# Side-chain swaps in a nanobody designed against the QdtA cupin domain

The target is a sugar 3,4-ketoisomerase QdtA cupin domain-containing protein from Flavobacteriaceae.

Target sequence: MWENSNPKLIKGGIHQDHRGSISFVNDFSLGRIKRFYTLSHPNTSIVRAWQGHKKQTRCFHVTKGVFFVACVKIDDWENPSKSLQAETFILDSKEPSVLFVPKGYANGIKALQNDSILLSFSETAFDDKIEDDEFRYDSNLWVDWKSIN

Starting nanobody, numbered sequentially along the chain: QVQLVESGGGLVQAGGSLRLSCAASGRTDSIKIMGWFRQAPGKEREIVGAIVSLVKTTYYADSVRGRVTISRDYAQNTVYLQMNSLKPEDTAVYYCAAATSYQSLRLLKPEDLDYWGQGTQVTVSS

Predicted starting complex, target first:
Amino acid sequence: MWENSNPKLIKGGIHQDHRGSISFVNDFSLGRIKRFYTLSHPNTSIVRAWQGHKKQTRCFHVTKGVFFVACVKIDDWENPSKSLQAETFILDSKEPSVLFVPKGYANGIKALQNDSILLSFSETAFDDKIEDDEFRYDSNLWVDWKSIN
Amino acid sequence: QVQLVESGGGLVQAGGSLRLSCAASGRTDSIKIMGWFRQAPGKEREIVGAIVSLVKTTYYADSVRGRVTISRDYAQNTVYLQMNSLKPEDTAVYYCAAATSYQSLRLLKPEDLDYWGQGTQVTVSS
């Protein structure tokens, strides 16, 4: 999966019993993951876009609520085309999954339910960050976020 | 269970337009993705396009991009396929289909769909 050139939705599942539930994504290997962080969006109006990594991958998993995630393959890191097409995904905590985002992509996210929580996984330890690999672009470039829910 | 019923197929001349409808009934709140597929004689069933129910984002196959539009009426649980600039190559049985789990629309295959309609014939004459 780590050599994929396109975003990949890795499907998992849930086991439910009288004690609660266990959500799992067994096809997602943690062997290359060195850190993670959580982020939460209290409401559905918040947009985080666009964050790109030329040399790094990202993986996303939603533990509460629902996120819309858009991924764009960047053609020119200094001046990307405004006409690039986004590939879009729904990450719903009731359908556990991990979205693998390859290097060379920018992503944007928006919660579709209040109080949604997303995990972000990185192959790079915090103190070993790859220099000059954080690219940011105007949120309005490739997705009309107002039309999303 | 979910039931899907297509309508709006028929005979049309090349360059013409048709609007197909797919009415969904039953447990329609379980539907995450609605799609249109088509099957020409002697060929495999192929995607035409799909829409995610929750956020109305769409995907269209390259062979029809720019000529078709998928829209949804949530109040009537109906999905439409507007087809314009029709070509003889568009002649096929068109199927409505639904999935109850989220999928990548770009990679959507017939085996990812949980429910299928009976199909409606579209014939484009030259």
């Amino acid at each position: 999966m780590w050599e994929n050139s396109n975003p990949k939705l890795i499907k998992g599942g849930i086991h439910q019993d009288h004690r609660g539930s266990i959500s799992f994504v067994n096809d997602f290997s943690l062997g290359r993951i060195k850190r993670f962080y959580t982020l939460s969006h209290p409401n559905t109006s918040i947009v985080r876009a666009w964050q790109g990594h030329k040399k790094q991958t990202r993986c996303f998993h939603v533990t509460k609520g629902v996120f819309f995630v858009a991924c764009v393959k960047i053609d020119d890191w200094e001046n990307p085309s405004k006409s690039l097409q986004a590939e879009t995904f729904i990450l719903d905590s009731k359908e556990p999954s991990v979205l693998f985002v390859p290097k060379g992509y920018a992503n944007g996210i928006k919660a579709l339910q209040n109080d949604s929580i997303l995990l972000s996984f990185s192959e790079t330890a915090f103190d070993d960050k790859i220099e000059d690999d954080e690219f940011r672009y105007d949120s309005n470039l490739w997705v009309d976020w107002k039309s999303i829910n | 269970q979910v039931q899907l019923v297509e309508s709006g197929g028929g005979l049309v001349q090349a360059g013409g337009s048709l609007r197909l409808s797919c009415a969904a009934s039953g447990r329609t709140d379980s539907i995450k993705i609605m799609g249109w597929f088509r099957q020409a004689p002697g060929k495999e069933r192929e995607i035409v396009g799909a829409i995610v129910s929750l956020v109305k984002t769409t995907y269209y196959a390259d062979s029809v991009r720019g000529r078709v539009t998928i829209s949804r009426d949530y109040a009537q649980n109906t999905v439409y396929l507007q087809m314009n600039s029709l070509k003889p190559e568009d002649t096929a049985v068109y199927y409505c289909a639904a999935a109850t789990s989220y999928q990548s629309l770009r990679l959507l295959k017939p085996e990812d769909l949980d429910y299928w309609g009976q199909g409606t014939q579209v014939t484009v004459s030259s």

All structures and effects on binding described here are computational predictions, not measurements.

## 1. Lys32 to Asn

Lys32, in the binder's CDR1, only grazes target Glu95. The Asn variant is predicted to bind much more weakly and has no reliable pose. So slight a contact hardly explains this, although lysine may attract the glutamate from a distance or support the binder's loops.

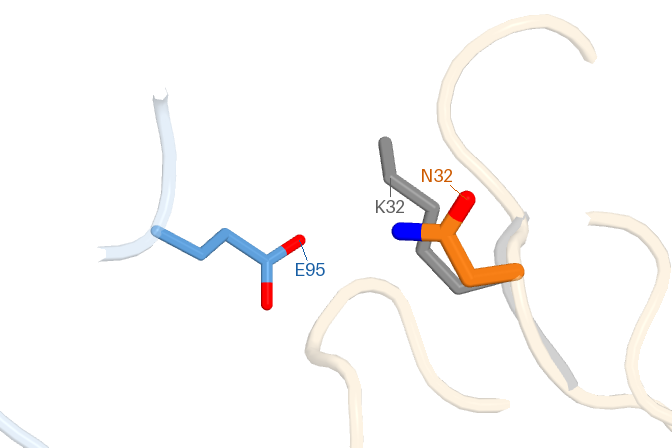
Lys32 to Asn near target Glu95, overlaid on the earlier pose, with the old side chain gray, the new one orange and target residues blue. Each close-up shows one of several predicted models, with close polar atoms joined by dashes; the text counts only contacts that most of the models share.

## 2. Tyr102 to Ile

In CDR3, binder Tyr102 lies against target Ile90, Asp92 and Glu95 and makes backbone hydrogen bonds with Lys11 and Glu95. The swap is predicted to be very harmful, leaving the complex poorly defined. A short, branched side chain probably cannot cover the mixed nonpolar and acidic surface that the phenol ring spans.

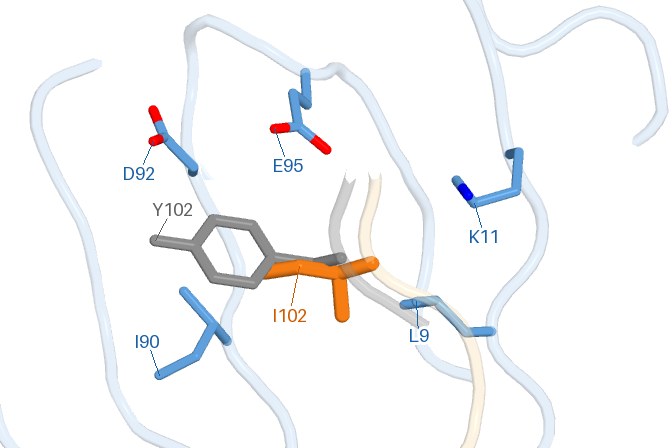
Tyr102 to Ile, overlaid on the earlier pose, with target Lys11, Ile90, Asp92 and Glu95.

## 3. Leu54 to Phe

Binder Leu54, in CDR2, rests on target Ile90 and Leu112. With Phe, the design is predicted to bind far more weakly, and no dependable pose emerges. Both residues are hydrophobic, so shape may matter: a flat ring need not settle against two aliphatic side chains as leucine does.

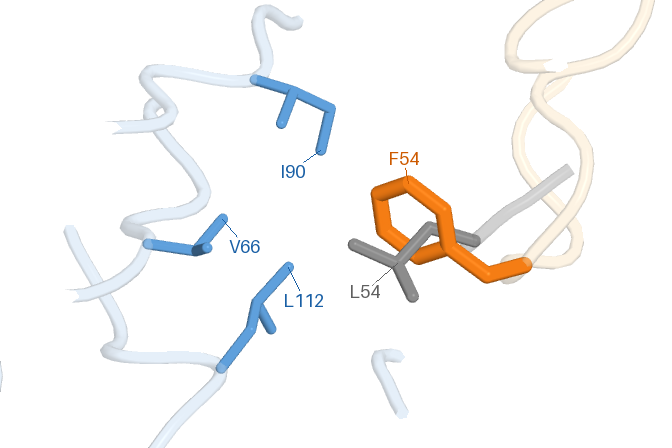
Leu54 to Phe, overlaid on the earlier pose, with target Val66, Ile90 and Leu112.

## 4. Thr57 to Val and Gln103 to Tyr

Thr57 in CDR2 contacts target Phe68, while Gln103 in CDR3 brushes target Leu9 and Lys11. Together the swaps are predicted to be strongly harmful. Val57 reaches target Phe68, Thr88 and Ile148, and Tyr103 lies against Lys11. Among other shifts, binder Val55 trades target Phe68 and Ile90 for Asn149. That loss of hydrophobic packing may be the cost, but this step cannot assign it to either swap.

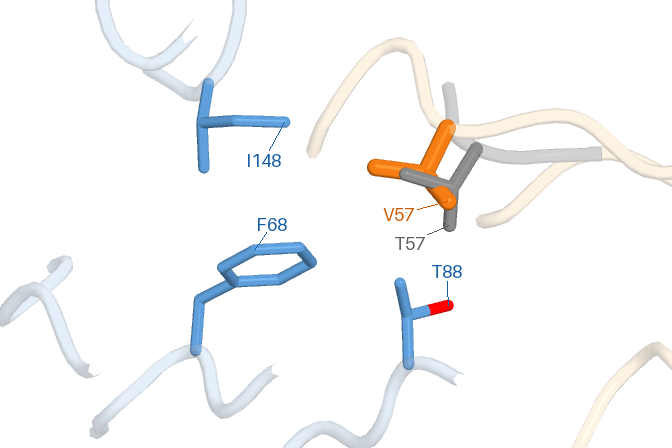
Thr57 to Val with target Phe68, Thr88 and Ile148.

## 5. Val52 to Leu and Val55 to Ile

In CDR2, Val52 has only marginal contact with target Ile90, whereas Val55 nestles among target Phe68, Ile90, Leu112 and Ile148. The double variant is predicted to bind much more weakly, and its placement is uncertain. The well-surrounded position 55 may lack room for another carbon, though the two effects are not separated.

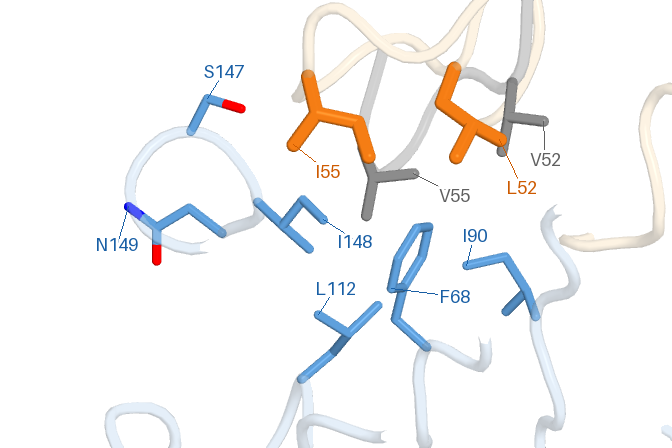
Val52 to Leu and Val55 to Ile with target Phe68, Ile90, Leu112 and Ile148.

## 6. Lys32 to Gly and Thr100 to Arg

Binder Lys32 and CDR3 residue Thr100 each skim target Glu95. This pair is predicted to be very harmful and yields no trustworthy pose. Losing Lys32 could suffice, as step 1 suggests, and a new positive charge at 100 does not rescue the design.

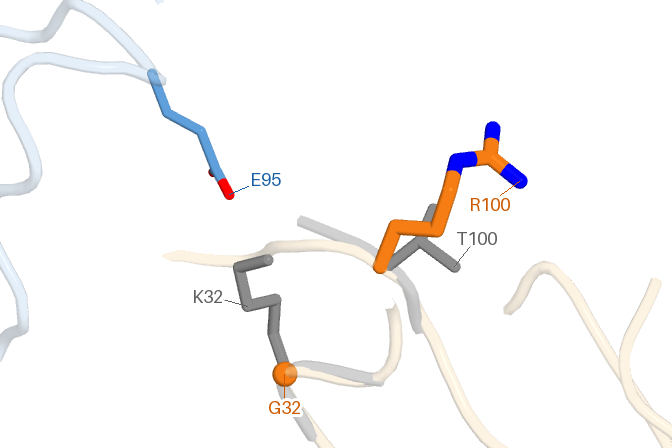
Lys32 to Gly and Thr100 to Arg, overlaid on the earlier pose, near target Glu95.

## 7. Thr100 to Leu and Leu107 to Arg

Both positions are in CDR3, where Thr100 grazes target Glu95 and Leu107 has no consistent target contact. The variant is predicted to bind more tightly and becomes the incumbent, carrying both swaps forward.

Arg107 forms a salt bridge with target Glu87 and both packs against and hydrogen-bonds to Asn6. Binder Arg106 gives up Asn6, and Ser104 gains target Phe89. Leu100 remains peripheral. Arginine's reach and charge suit this polar, acidic patch and offer the likelier explanation, but neither swap is tested alone.

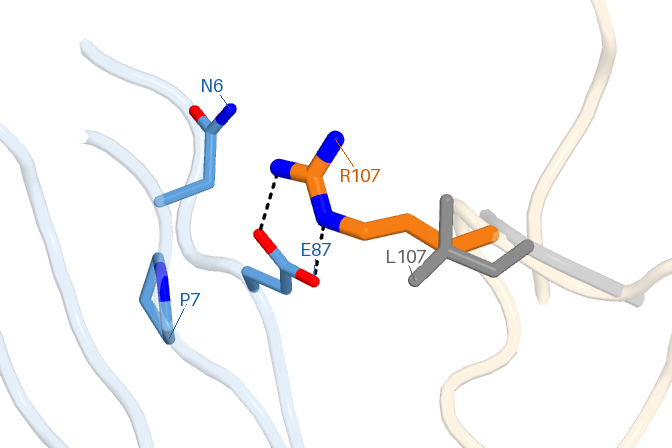
Leu107 to Arg with target Asn6, Pro7 and Glu87.

## 8. Thr57 to Trp

Binder Thr57 sits against target Phe68. Replacing it with Trp is predicted to be highly harmful. The indole contacts target Phe68, Thr88, Val143 and Ile148 and hydrogen-bonds to Thr88, while binder Tyr102 loses its packing on target Glu95. The contacts do not readily explain so large a penalty. Both Val and Trp remove a hydroxyl, so this site may prefer a small polar residue.

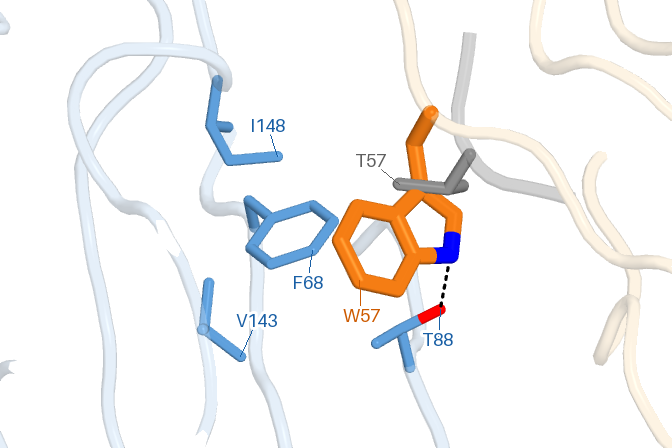
Thr57 to Trp with target Phe68, Thr88, Val143 and Ile148.

## 9. Leu54 to His

The incumbent's Leu54 still packs against target Ile90 and Leu112. The His variant is predicted to bind far more weakly, with no settled pose. A flat, polar imidazole probably matches these aliphatic partners in neither shape nor chemistry.

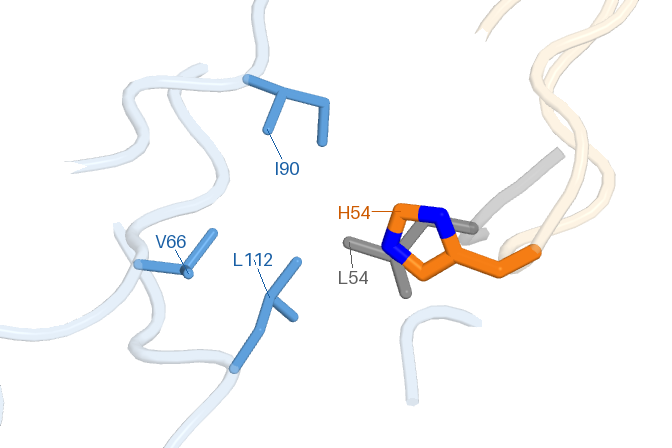
Leu54 to His, overlaid on the earlier pose, with target Val66, Ile90 and Leu112.

## 10. Tyr102 to Ala

Binder Tyr102 covers target Ile90, Asp92 and Glu95, with backbone hydrogen bonds to Lys11 and Glu95. Truncation is predicted to be very harmful, and the pose becomes unreliable. Ala and Ile both retain the backbone groups, which suggests that the ring is needed, perhaps partly to hold that backbone in place.

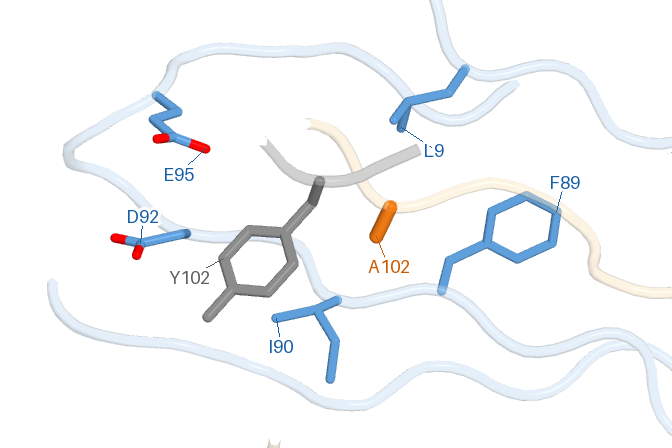
Tyr102 to Ala with target Ile90, Asp92 and Glu95.

## 11. Ser101 to Pro

Ser101, in CDR3, lightly touches target Lys11 and Glu95. With Pro, the nanobody is predicted to bind much more weakly and cannot be placed with confidence. Proline removes an amide hydrogen and restricts the backbone, which could distort the loop just before binder Tyr102.

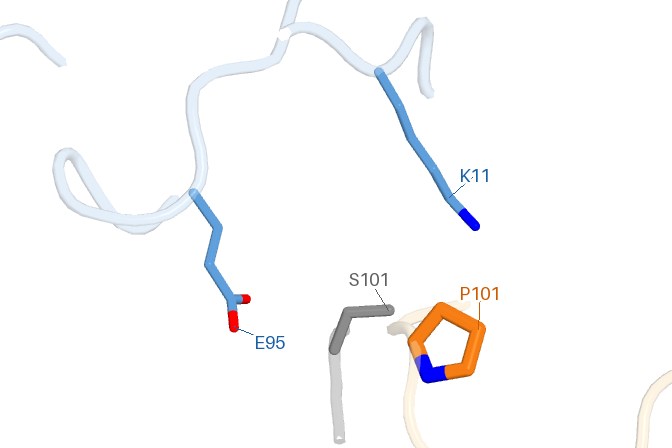
Ser101 to Pro with target Lys11 and Glu95.

## 12. Leu54 to Ser and Arg106 to Gly

Binder Leu54 contacts target Ile90 and Leu112, and Arg106 in CDR3 lies against target Glu87. The combination is predicted to be strongly harmful, leaving no credible pose. Ser removes hydrophobic surface, while Gly removes a positive charge beside an acid and may loosen the loop. Either could be responsible.

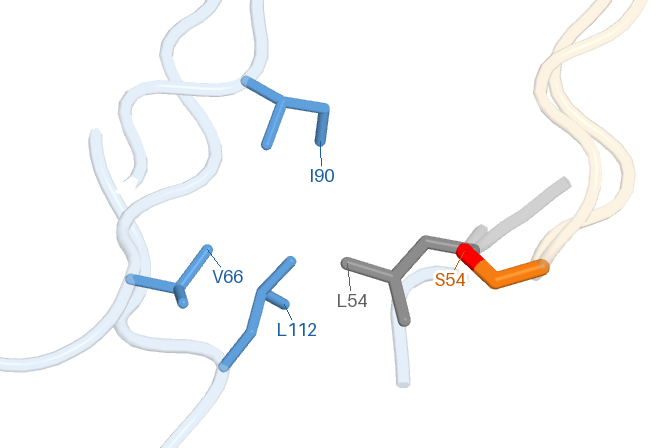
Leu54 to Ser, overlaid on the earlier pose, with target Val66, Ile90 and Leu112.

## 13. Gln103 to Tyr

In the incumbent, Gln103 hydrogen-bonds to target Lys11. On its own, the swap to Tyr is predicted to be helpful, and it is carried forward. Tyr103 packs against Lys11 instead, and binder Ser104 adds packing on target Glu87. An aromatic face plausibly suits lysine's long hydrocarbon stem and charged tip. This points to Val57 as the liability in step 4, although the background sequence has since changed.

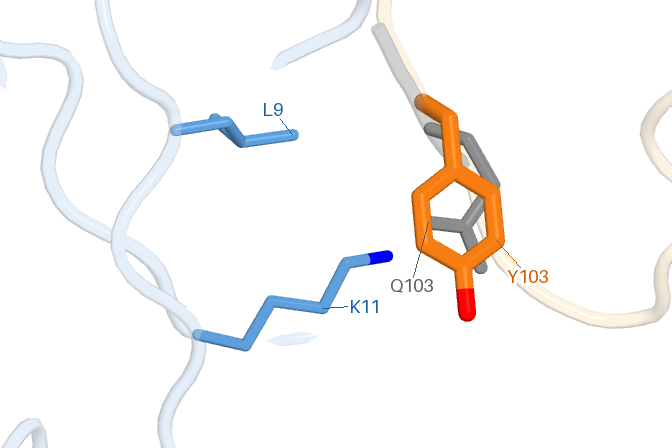
Gln103 to Tyr with target Leu9 and Lys11.

## 14. Val52 to Trp

Binder Val52 scarcely reaches target Ile90. The Trp variant is predicted to bind more tightly and becomes the incumbent.

Trp52 packs against target Phe89 and Ile90 and hydrogen-bonds to Thr88. Binder Thr57 gains target Thr88, and Tyr102 gains a hydrogen bond to target Asp92. In exchange, binder Ser104 loses its packing on target Glu87, and Arg106 loses a hydrogen bond to the target's Gln85 backbone. The indole appears to fill unused space along the target strand, offering both a broad nonpolar face and a hydrogen-bond donor. Size at position 52 is therefore an unlikely explanation for step 5.

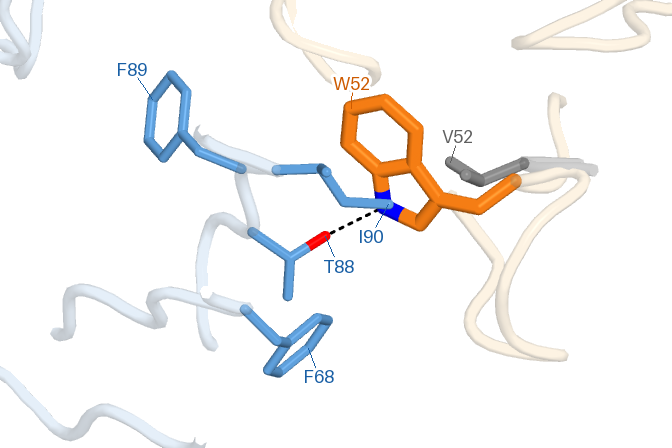
Val52 to Trp with target Phe68, Thr88, Phe89 and Ile90.

## 15. Leu54 to Trp

Binder Leu54 keeps its partners, target Ile90 and Leu112. This swap is predicted to be harmful, though less severely than the earlier ones here. Trp54 leaves both partners and only brushes target Asn149, while binder Val55 picks up target Ile148. The ring seems unable to take leucine's place, consistent with a preference for a branched aliphatic shape.

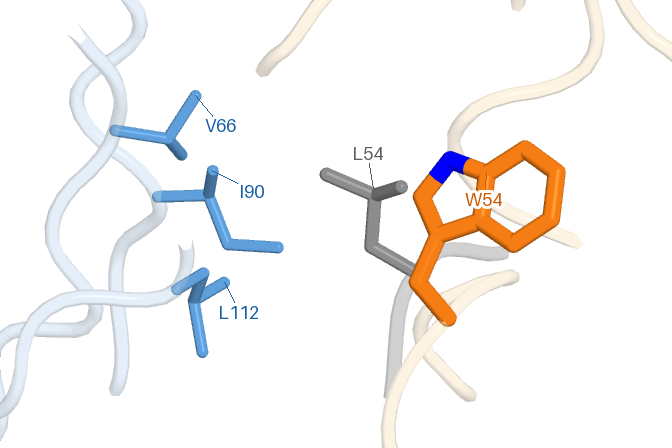
Leu54 to Trp with target Val66, Ile90 and Leu112.

## 16. Ser104 to His

Ser104, in CDR3, hydrogen-bonds to target Glu87 and lies against Phe89. The His variant is predicted to bind much more weakly and has no well-defined pose. Histidine can also donate a hydrogen bond, but its ring may not fit so close to the target strand.

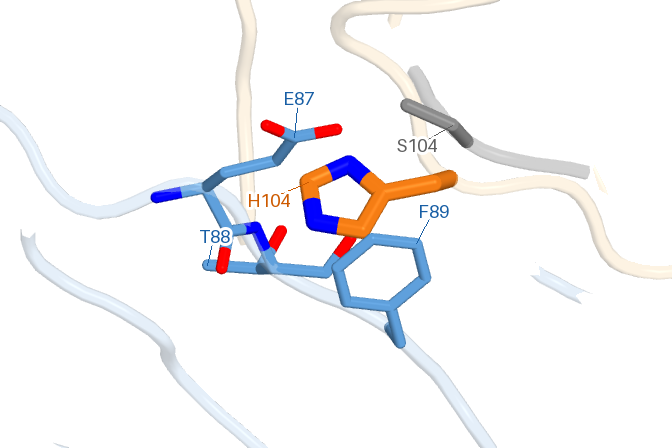
Ser104 to His, overlaid on the earlier pose, with target Glu87, Thr88 and Phe89.

## 17. Ser104 to Arg

This step replaces the same binder serine, beside target Glu87 and Phe89, with a long cation. The swap is predicted to be very harmful, and the pose is again uncertain. Although arginine complements glutamate's charge, space probably matters more here, and binder Arg106 and Arg107 already attend that acid.

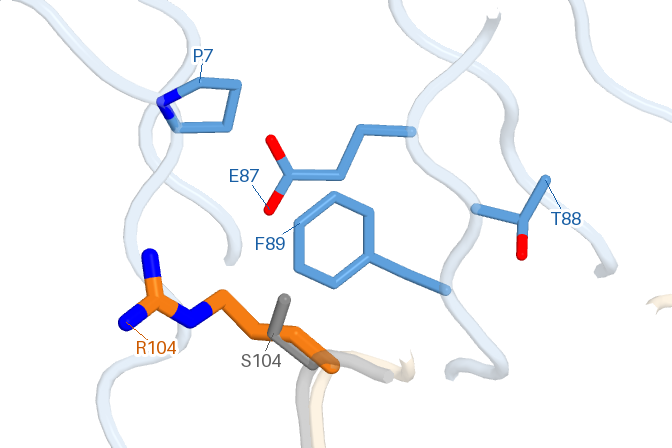
Ser104 to Arg, overlaid on the earlier pose, with target Pro7, Glu87, Thr88 and Phe89.

## 18. Tyr103 to Ser and Ser104 to Ile

Binder Tyr103 rests on target Lys11, and Ser104 engages target Glu87 and Phe89. The double variant is predicted to bind far more weakly, without a dependable pose. It loses an aromatic contact and replaces a small hydrogen-bond donor with nonpolar bulk. Both changes plausibly contribute, but their shares are unknown.

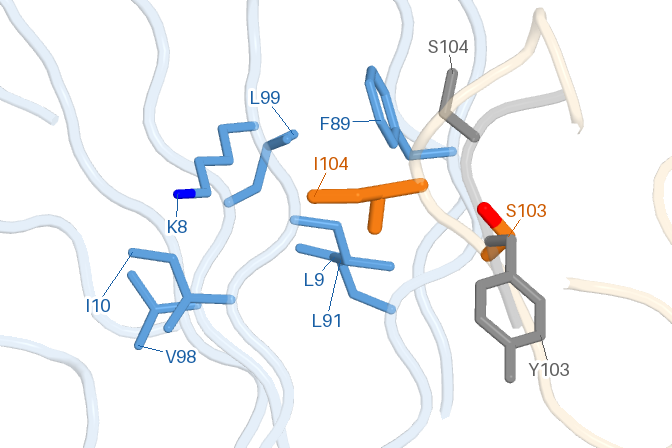
Tyr103 to Ser and Ser104 to Ile with target Leu9, Ile10, Phe89 and Leu91.

## What the target wants from a binder

The best design is the incumbent from step 14, which carries Trp52, Leu100, Tyr103 and Arg107. Its interface is confidently modelled, and it is predicted to bind much more tightly than the starting nanobody.

Final sequence: QVQLVESGGGLVQAGGSLRLSCAASGRTDSIKIMGWFRQAPGKEREIVGAIWSLVKTTYYADSVRGRVTISRDYAQNTVYLQMNSLKPEDTAVYYCAAALSYYSLRRLKPEDLDYWGQGTQVTVSS

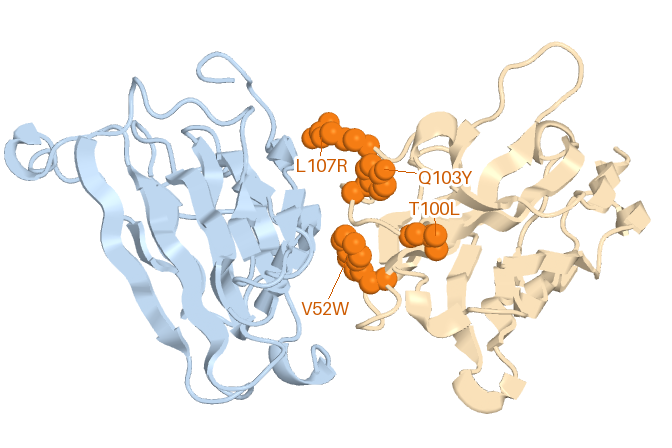
The final complex, with the target pale blue, the binder pale orange and side chains that differ from the start shown as orange spheres.

The predictions favor a binder that covers the target strand from Glu87 to Asp92, with different chemistry on each side. In CDR2, they favor Trp52 against target Thr88, Phe89 and Ile90, aliphatic Leu54 and Val55 on the patch formed by target Phe68, Ile90 and Leu112, and a small polar Thr57 at its edge.

In CDR3, they favor Tyr102 across target Ile90, Asp92 and Glu95, and Tyr103 against target Lys11. Target Glu87 is best met by the small hydroxyl of Ser104 and by arginines at 106 and 107, the latter also reaching target Asn6. Support for those arginines, and for Val55 and Leu100, comes only from paired swaps.

The predictions disfavor rings at binder position 54, Trp at 57, larger residues at 104, proline at 101, and loss of Tyr102 or even the peripheral Lys32. Additional contacts alone do not ensure tighter predicted binding: the favorable changes come at positions with little target contact, while the closely packed residues are best left as they are.